# Reshaping a minibinder against a Skermanella DUF6883 domain

The surface this binder covers is a stretch of beta sheet bordered by loops and helices, with aromatic and other hydrophobic side chains lying among several lysines. It belongs to a DUF6883 domain-containing protein from Skermanella, and the 93-residue minibinder met it with its third and fourth helices.

Target sequence: MNTVPNSHLAVVEESKIKEYLLSENHLTERNKSAYFRSFGFQADSSSIFSDALLLHLSTSNCISAASSEFGTKYIVKGPLLTPDGRNPQIKVVWFVARSTIIPRLVTAYPARGGQR

Starting binder: GLEEEELEEIVELFKSLIDDKEFLEELAEDEDGEEYIELYRDFARSFANINSEEFRELLRSGEMSLREIRRKFRRFRRFVRRSVREIIRDMKQ

Backbone model:
């Protein structure tokens, strides 16, 4: 199984969760944010979502690693542990900038179009 | 001072990355363009936050001139655009 290097140091910014992935204020987030919220995630308990993403990173297969002069982008695919237990397959994008070893969350989305 | 003005130019370059009107108009042509625009802005903001200090330090240290920084920024913008297109392509599969 391919893993993202230094996954134990990975960072999920709270604002990424509250203002993007679980945000209720975006027109298109009716699709993406509603998708994640449909499994029981809530913006006001963002740590549950961030913990699930970090577990996903540590337990799932890295299906892509693309290096550049700016850093390396990783795509990780596997089941996301959800509050309602449905645990859908998702892809999560992580980036490690050239100047650091710390993976930082970029985005997440359903694998193969997802449910709902 | 002069160095402060040059560092401020780097800040403006990264702001222009986030508000890349030409690329955002390209994304808007898709029926799911609103989603892709949100992805782009979030991606660009994240990468600007990660990389802008490195660019400023390259100038501050004298390792690169402002002209070289502008060249590097153009490659960075291309990388950001390409990365977003790749993610969008993957979302559509």
């Amino acid at each position: 199984m391919n893993t993202v290097p230094n996954s134990h140091l990975a960072v999920v910014e709270e604002s990424k969760i509250k203002e993007y992935l679980l945000s209720e204020n975006h027109l298109t987030e009716r699709n993406k944010s509603a998708y994640f919220r449909s499994f029981g995630f809530q913006a006001d308990s963002s740590s549950i979502f961030s913990d699930a993403l970090l577990l996903h990173l540590s337990t799932s297969n890295c299906i892509s690693a693309a290096s550049s002069e700016f850093g390396t982008k990783y795509i990780v695919k596997g089941p996301l542990l959800t509050p309602d237990g449905r645990n859908p397959q998702i892809k999560v994008v992580w980036f490690v900038a050239r100047s650091t070893i710390i993976p930082r969350l970029v985005t997440a989305y359903p694998a193969r179009g997802g449910q709902r | 001072g002069l160095e402060e003005e040059e560092l401020e130019e780097i800040v403006e370059l990264f702001k222009s990355l986030i508000d890349d009107k030409e690329f955002l108009e390209e994304l808007a042509e898709d029926e799911d363009g609103e989603e892709y625009i949100e992805l782009y802005r979030d991606f660009a903001r994240s990468f600007a936050n990660i990389n802008s200090e490195e660019f400023r330090e390259l100038l501050r240290s004298g390792e690169m001139s402002l002209r070289e920084i502008r060249r590097k920024f153009r490659r960075f913008r291309r990388f950001v655009r390409r990365s977003v297109r790749e993610i969008i392509r993957d979302m559509k599969q």

All structures and shifts in binding described here came from computer predictions, and none was measured. Each variant was built on the best design so far and compared with it.

## E38A, N51M and K72L

With E38A, N51M and K72L, predicted binding came out about level, so the starting design stayed. On helix 3, Ala38 gave up glutamate's hydrogen bond to the target's His26, while Met51 settled against the target's Phe70. On helix 4, Leu72 kept lysine's contact with that ring but lost the salt bridge to the target's Glu69. New packing may have offset the polar losses.

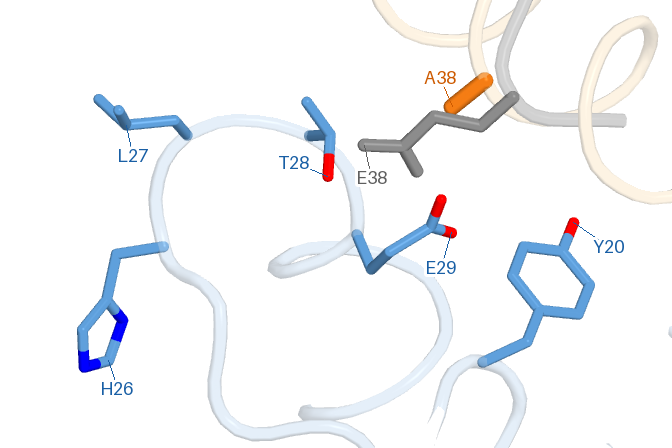
E38A near the target's Tyr20, His26 and Leu27, with the old side chain gray, the new one orange and target residues blue. Throughout, dashed lines are the polar contacts of just the one model drawn; the description keeps to bonds found in a majority of the models.

## E35K, I50G and D90I

With E35K, I50G and D90I, the modelled association deteriorated sharply, and no reliable pose emerged. The binder's Asp90, on helix 4, had formed a salt bridge with the target's Lys91 and a hydrogen bond with its Tyr109; isoleucine can do neither. Gly50 removed a side chain that had rested on the target's Arg104, and Lys35 put positive charge near its Lys32. Any of these could have contributed.

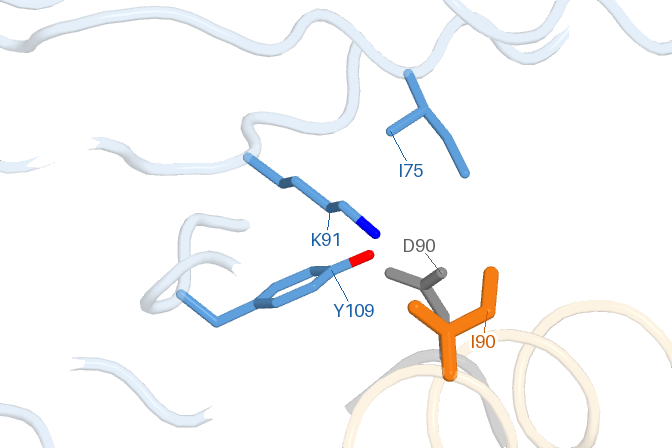
D90I laid onto the earlier design's pose, by the target's Ile75, Lys91 and Tyr109.

## I18P, F47Y and S83V

Put simply, I18P, F47Y and S83V were predicted to make the binder stick more tightly, and all three were carried forward. Tyr47, on helix 3, kept phenylalanine's contact with the target's Phe95 and traded Val106 for Ala97, while the binder's Phe43 also reached Phe95. Val83 touched the target's Lys73 less than serine had, and loop position 18 made no lasting contact either way. Better aromatic packing is plausible, but no change was tested alone.

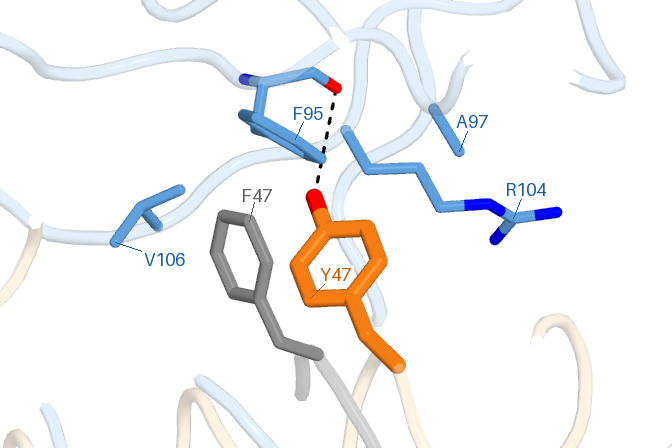
F47Y beside the target's Phe95, Ala97, Arg104 and Val106.

## V83Q and E86S

For the V83Q and E86S variant, predicted affinity declined. Both positions face the target's Lys73 from helix 4. Gln83 only grazed it, as valine had, while Ser86 replaced a salt bridge with a hydrogen bond. Losing the charge pairing may explain the drop.

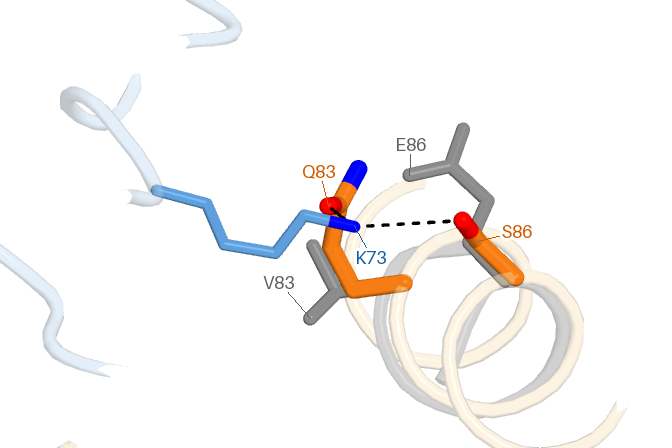
E86S and V83Q beside the target's Lys73.

## S46G and F79D

With S46G and F79D, the binder appeared to bind just as tightly in the model, and neither change was kept. Gly46 lost serine's hydrogen bond to the target's Lys16. On helix 4, Asp79 gave up phenylalanine's contact with the target's Phe95 but still met Phe70 and hydrogen-bonded to Ser68. The binder's Tyr47 gained packing and a backbone hydrogen bond at Phe70, perhaps compensating.

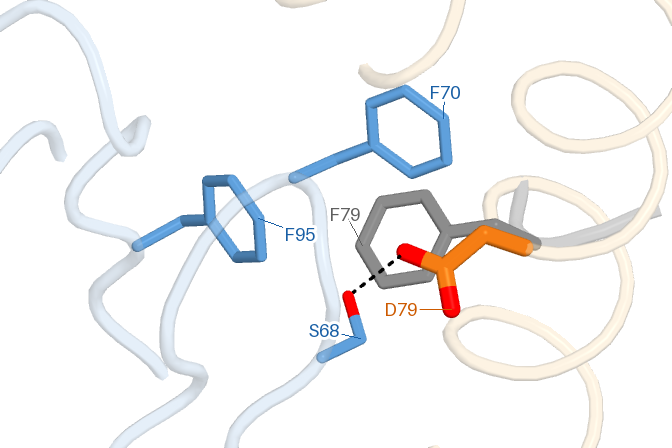
F79D beside the target's Ser68, Phe70 and Phe95.

## E54R and D90A

The short version for E54R and D90A: much worse predicted binding. Arg54, on helix 3, lay against the target's Arg98, bringing like charges together. Ala90 lost aspartate's bonds to the target's Lys91 and Tyr109, and the binder's Ile87 came off Tyr109 too. Either end of the interface could have been responsible.

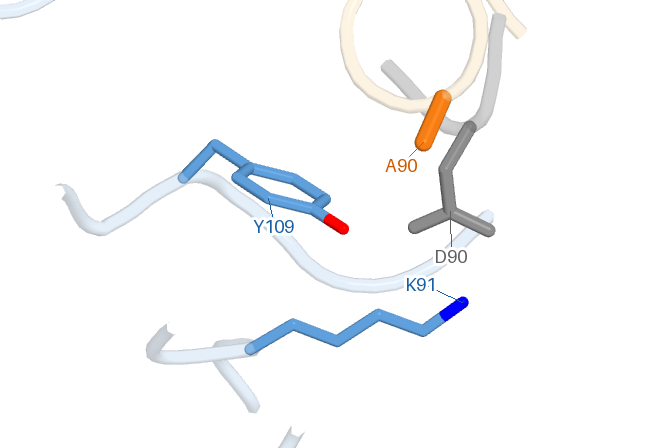
D90A beside the target's Lys91 and Tyr109.

## E54L and M91R

Against the best design so far, E54L and M91R were computed to bind worse. Leu54 lost glutamate's faint contact with the target's Ser99. Arg91, at the end of helix 4, rested on the target's Tyr109 as methionine had, but carried positive charge close to its Lys32. Repulsion is a reasonable suspect, and the binder's Asp90 also stopped packing against Tyr109.

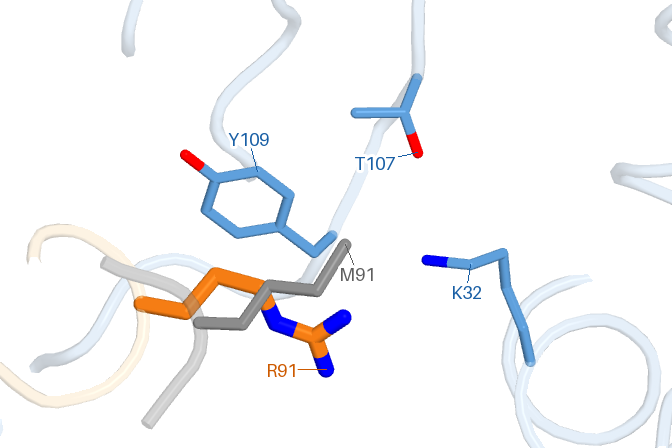
M91R near the target's Lys32, Thr107 and Tyr109.

## E34N, N51D and D90N

With E34N, N51D and D90N, the predicted association weakened greatly. Positions 34 and 51, on helix 3, had hardly touched the target. Asn90 hydrogen-bonded to the target's Lys91 and Tyr109 but could not form a salt bridge, suggesting that aspartate's charge mattered beyond its shape. The binder's Lys72 also lost its pairing with the target's Glu69.

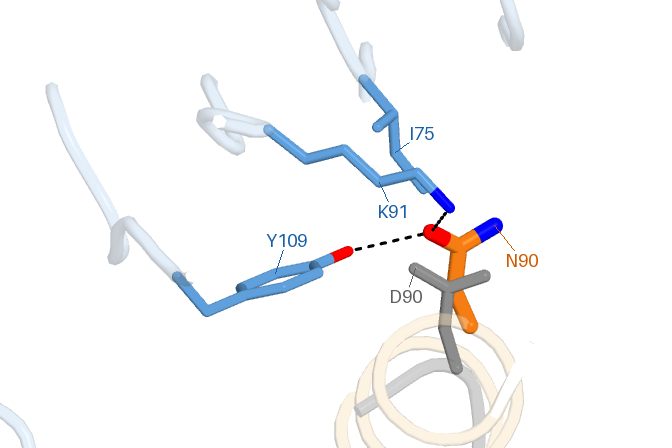
D90N beside the target's Ile75, Lys91 and Tyr109.

## E34R, E38K and D42Q

E34R, E38K and D42Q were predicted to loosen the binder's grip drastically, leaving no dependable pose. Along helix 3, Glu34 had brushed the target's Leu27 and Thr28, Glu38 had rested on its Tyr20, and Asp42 had paired with its Lys16. Removing these acids and adding positive charges probably suited this lysine-bearing patch poorly.

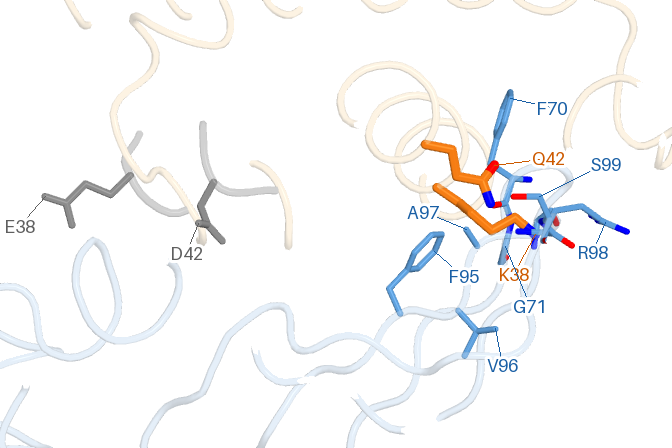
D42Q and E38K laid onto the earlier design's pose, with the target's Ser68, Phe70 and Phe95 through Ser99 drawn.

## E34D and R82E

For the E34D and R82E variant, computed affinity held steady, and the changes were set aside. The shorter Asp34 kept the negative charge and packed against the target's Thr28, while the binder's Glu38 regained contact with the target's His26. Arg82, on helix 4, had only skimmed the target's Ser68, so reversing its charge disturbed little.

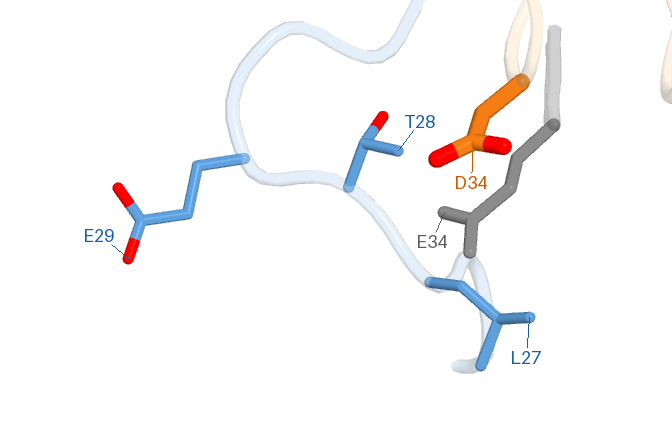
E34D near the target's Leu27, Thr28 and Glu29.

## E34D, F76L and R82L

With E34D, F76L and R82L, modelled binding looked just as tight, so nothing was adopted. Asp34 now leaned on the target's Leu27, and Leu82 made no lasting contact. Leu76, on helix 4, covered the target's Phe70 as phenylalanine had, suggesting that a nonaromatic hydrophobic side chain could serve there.

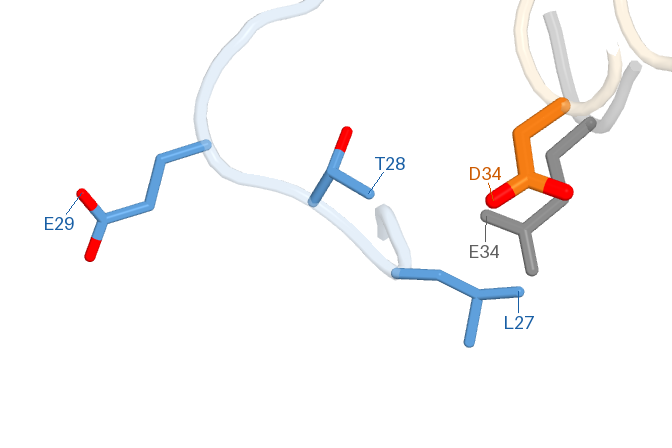
E34D in this variant, near the target's Leu27, Thr28 and Glu29.

## L39R and Y47E

The forecast for L39R and Y47E: far worse binding, with no trustworthy pose. On helix 3, Leu39 had packed against the target's Thr107, and Tyr47 against its Phe95 and Ala97. Both changes put charges into largely nonpolar contacts, where shedding water would probably be costly.

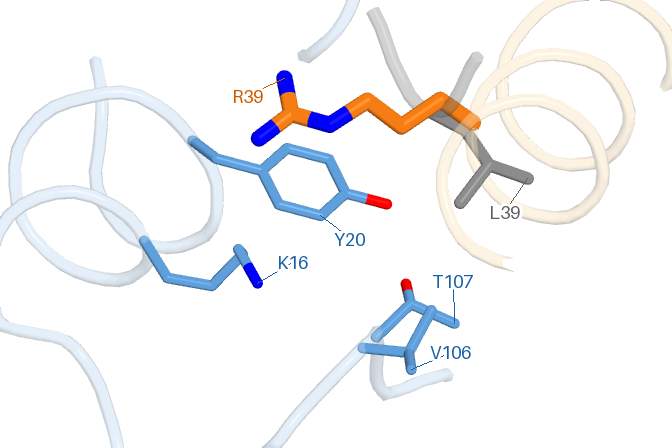
L39R near the target's Lys16, Tyr20, Val106 and Thr107.

## Y47M and F55L

Y47M and F55L came out equivalent to the best design so far in predicted binding and were not retained. Met47 kept tyrosine's contact with the target's Phe95, though not Ala97, so a flexible hydrophobic side chain seemed sufficient. Leu55, on helix 3, lost only a glancing contact with the target's Phe70.

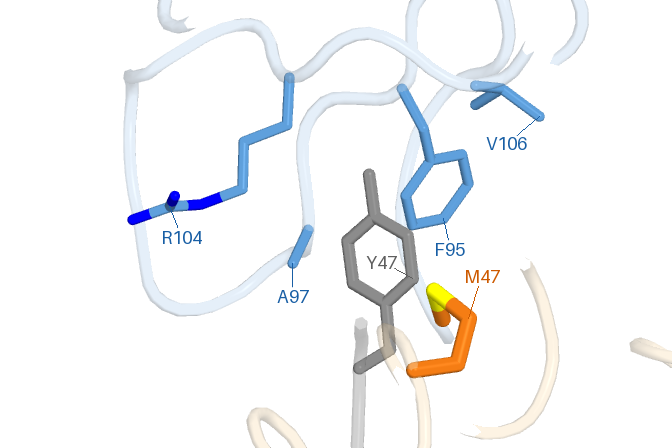
Y47M beside the target's Phe95, Ala97, Arg104 and Val106.

## L24I and E54D

With L24I and E54D, the modelled association seemed to hold, and the best design so far stayed. Position 24, on helix 2, had no steady target contact before or after. Asp54 kept the negative charge and hydrogen-bonded to the target's Ser99, without an evident payoff.

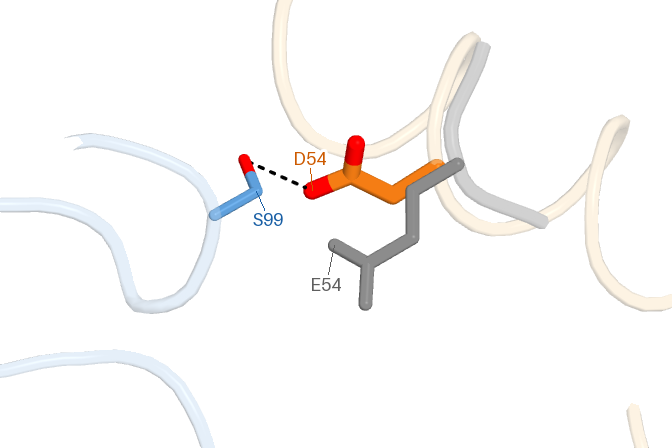
E54D beside the target's Ser99.

## E35Q, D42E and D90T

In plain terms, E35Q, D42E and D90T were expected to make the binder stick far less tightly. Glu42 preserved aspartate's contacts with the target's Lys16 and Tyr20, but Gln35 lost a salt bridge to its Lys32. Thr90 touched the target's Ile75 and hydrogen-bonded to Lys91 and Tyr109, again without the charge pairing. The neutralized acids were the likelier causes.

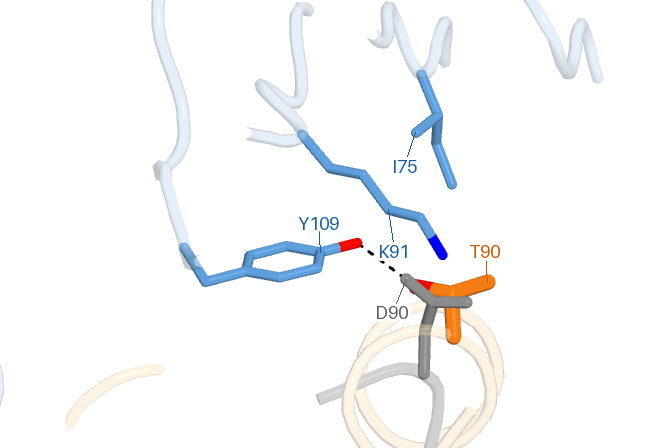
D90T beside the target's Ile75, Lys91 and Tyr109.

## D42E and F55N

For the D42E and F55N variant, predicted affinity was essentially unchanged, and neither was kept. Glu42 stayed on the target's Tyr20 but this time lost the salt bridge to Lys16. Asn55 made no lasting contact, and the binder's Lys72 parted from the target's Glu69. The contacts do not explain why these losses cost so little.

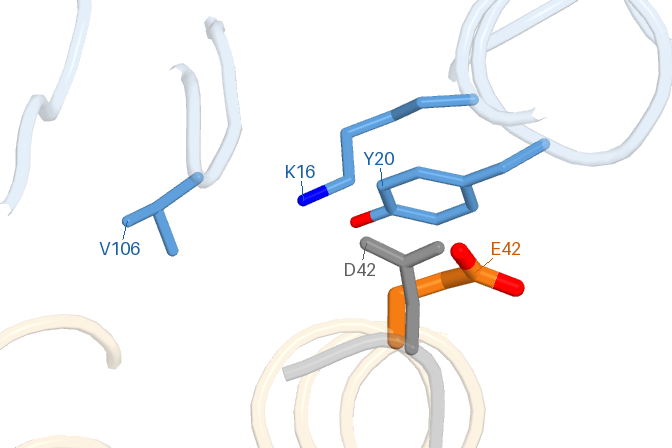
D42E near the target's Lys16, Tyr20 and Val106.

## L39K and D90Y

With L39K and D90Y, the binder appeared to bind far less tightly in the model, which found no convincing pose. Lys39 put a charge where leucine had met the target's Thr107, and bulky, neutral Tyr90 replaced the acid paired with its Lys91. Both echoed earlier setbacks, though their shares could not be separated.

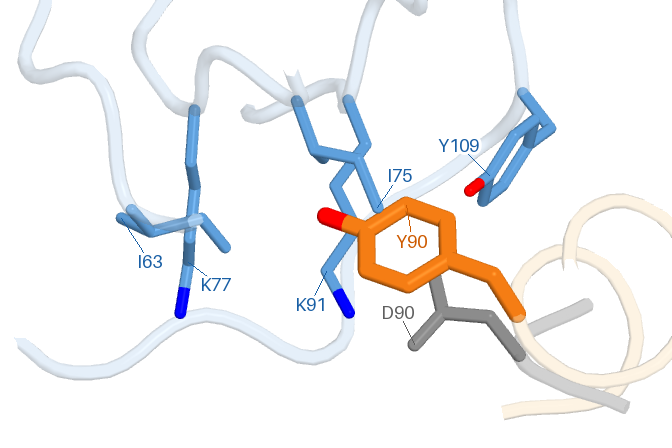
D90Y laid onto the earlier design's pose, near the target's Ile75, Lys91 and Tyr109.

## F79S and R82F

The short version for F79S and R82F: likely no change in predicted binding, so both were dropped. Like aspartate before it, Ser79 left the target's Phe95, hydrogen-bonded to Ser68 and still touched Phe70. Phe82 found no steady partner. Position 79 seemed able to trade a large ring for a small polar group.

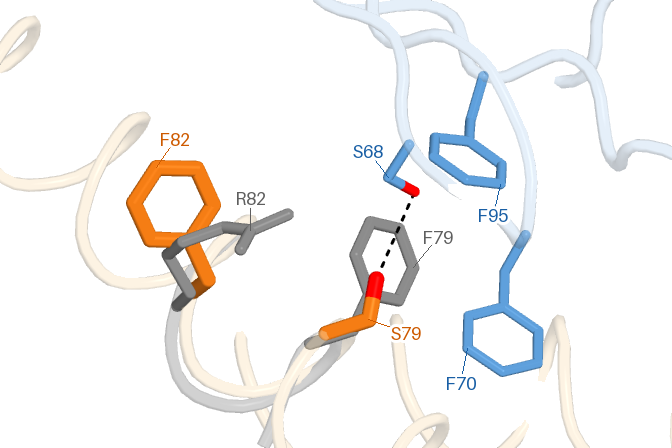
F79S and R82F near the target's Ser68, Phe70 and Phe95.

## R45S and I87A

R45S and I87A gave better computed binding and were carried forward. On helix 3, Arg45 had made no lasting contact, whereas Ser45 hydrogen-bonded to the target's Lys16 and packed against Tyr20. On helix 4, Ala87 gave up most of isoleucine's contact with the target's Val93 and Tyr109. The binder shifted, and its Glu38 gained hydrogen bonds to the target's His26 and the Leu27 backbone. Less positive charge near Lys16, less bulk at position 87, or both may have allowed the new fit.

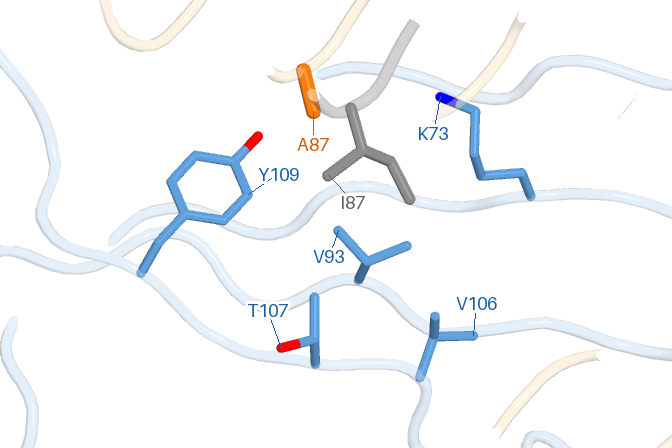
I87A near the target's Lys73, Val93 and Tyr109.

## What the predictions favor

The best design overall carried I18P, R45S, F47Y, S83V and I87A. It was predicted to bind far better than the starting design, with a confidently modelled interface.

Final binder: GLEEEELEEIVELFKSLPDDKEFLEELAEDEDGEEYIELYRDFASSYANINSEEFRELLRSGEMSLREIRRKFRRFRRFVRRVVREAIRDMKQ

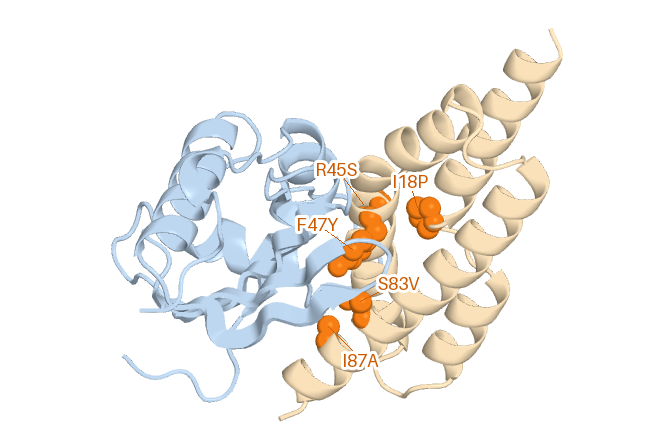
The final complex, with the target pale blue, the binder pale orange and side chains that differ from the start as orange spheres.

The predictions favor a hydrophobic center flanked by acids. The binder's Phe43, Tyr47 and Ile50 covered the target's sheet around Val93, Phe95 and Val106, with Phe76 and Phe79 on its Phe70. Methionine was tolerated at position 47, leucine at 76 and small polar residues at 79.

The strongest pattern was the binder's Asp90, facing the target's Lys91 and Tyr109. Every variant replacing it fared far worse in the predictions, though always alongside other changes. On helix 3, the model favored keeping Glu35, Glu38 and an acid at position 42 toward the target's His26, Arg30, Lys16 and Lys32 patch, with small side chains at binder positions 45 and 87 as a pair.

The predictions argue against neutralizing Asp90, putting charges at binder positions 39 or 47, and adding positive charge near the target's Lys16, Lys32 or Arg98.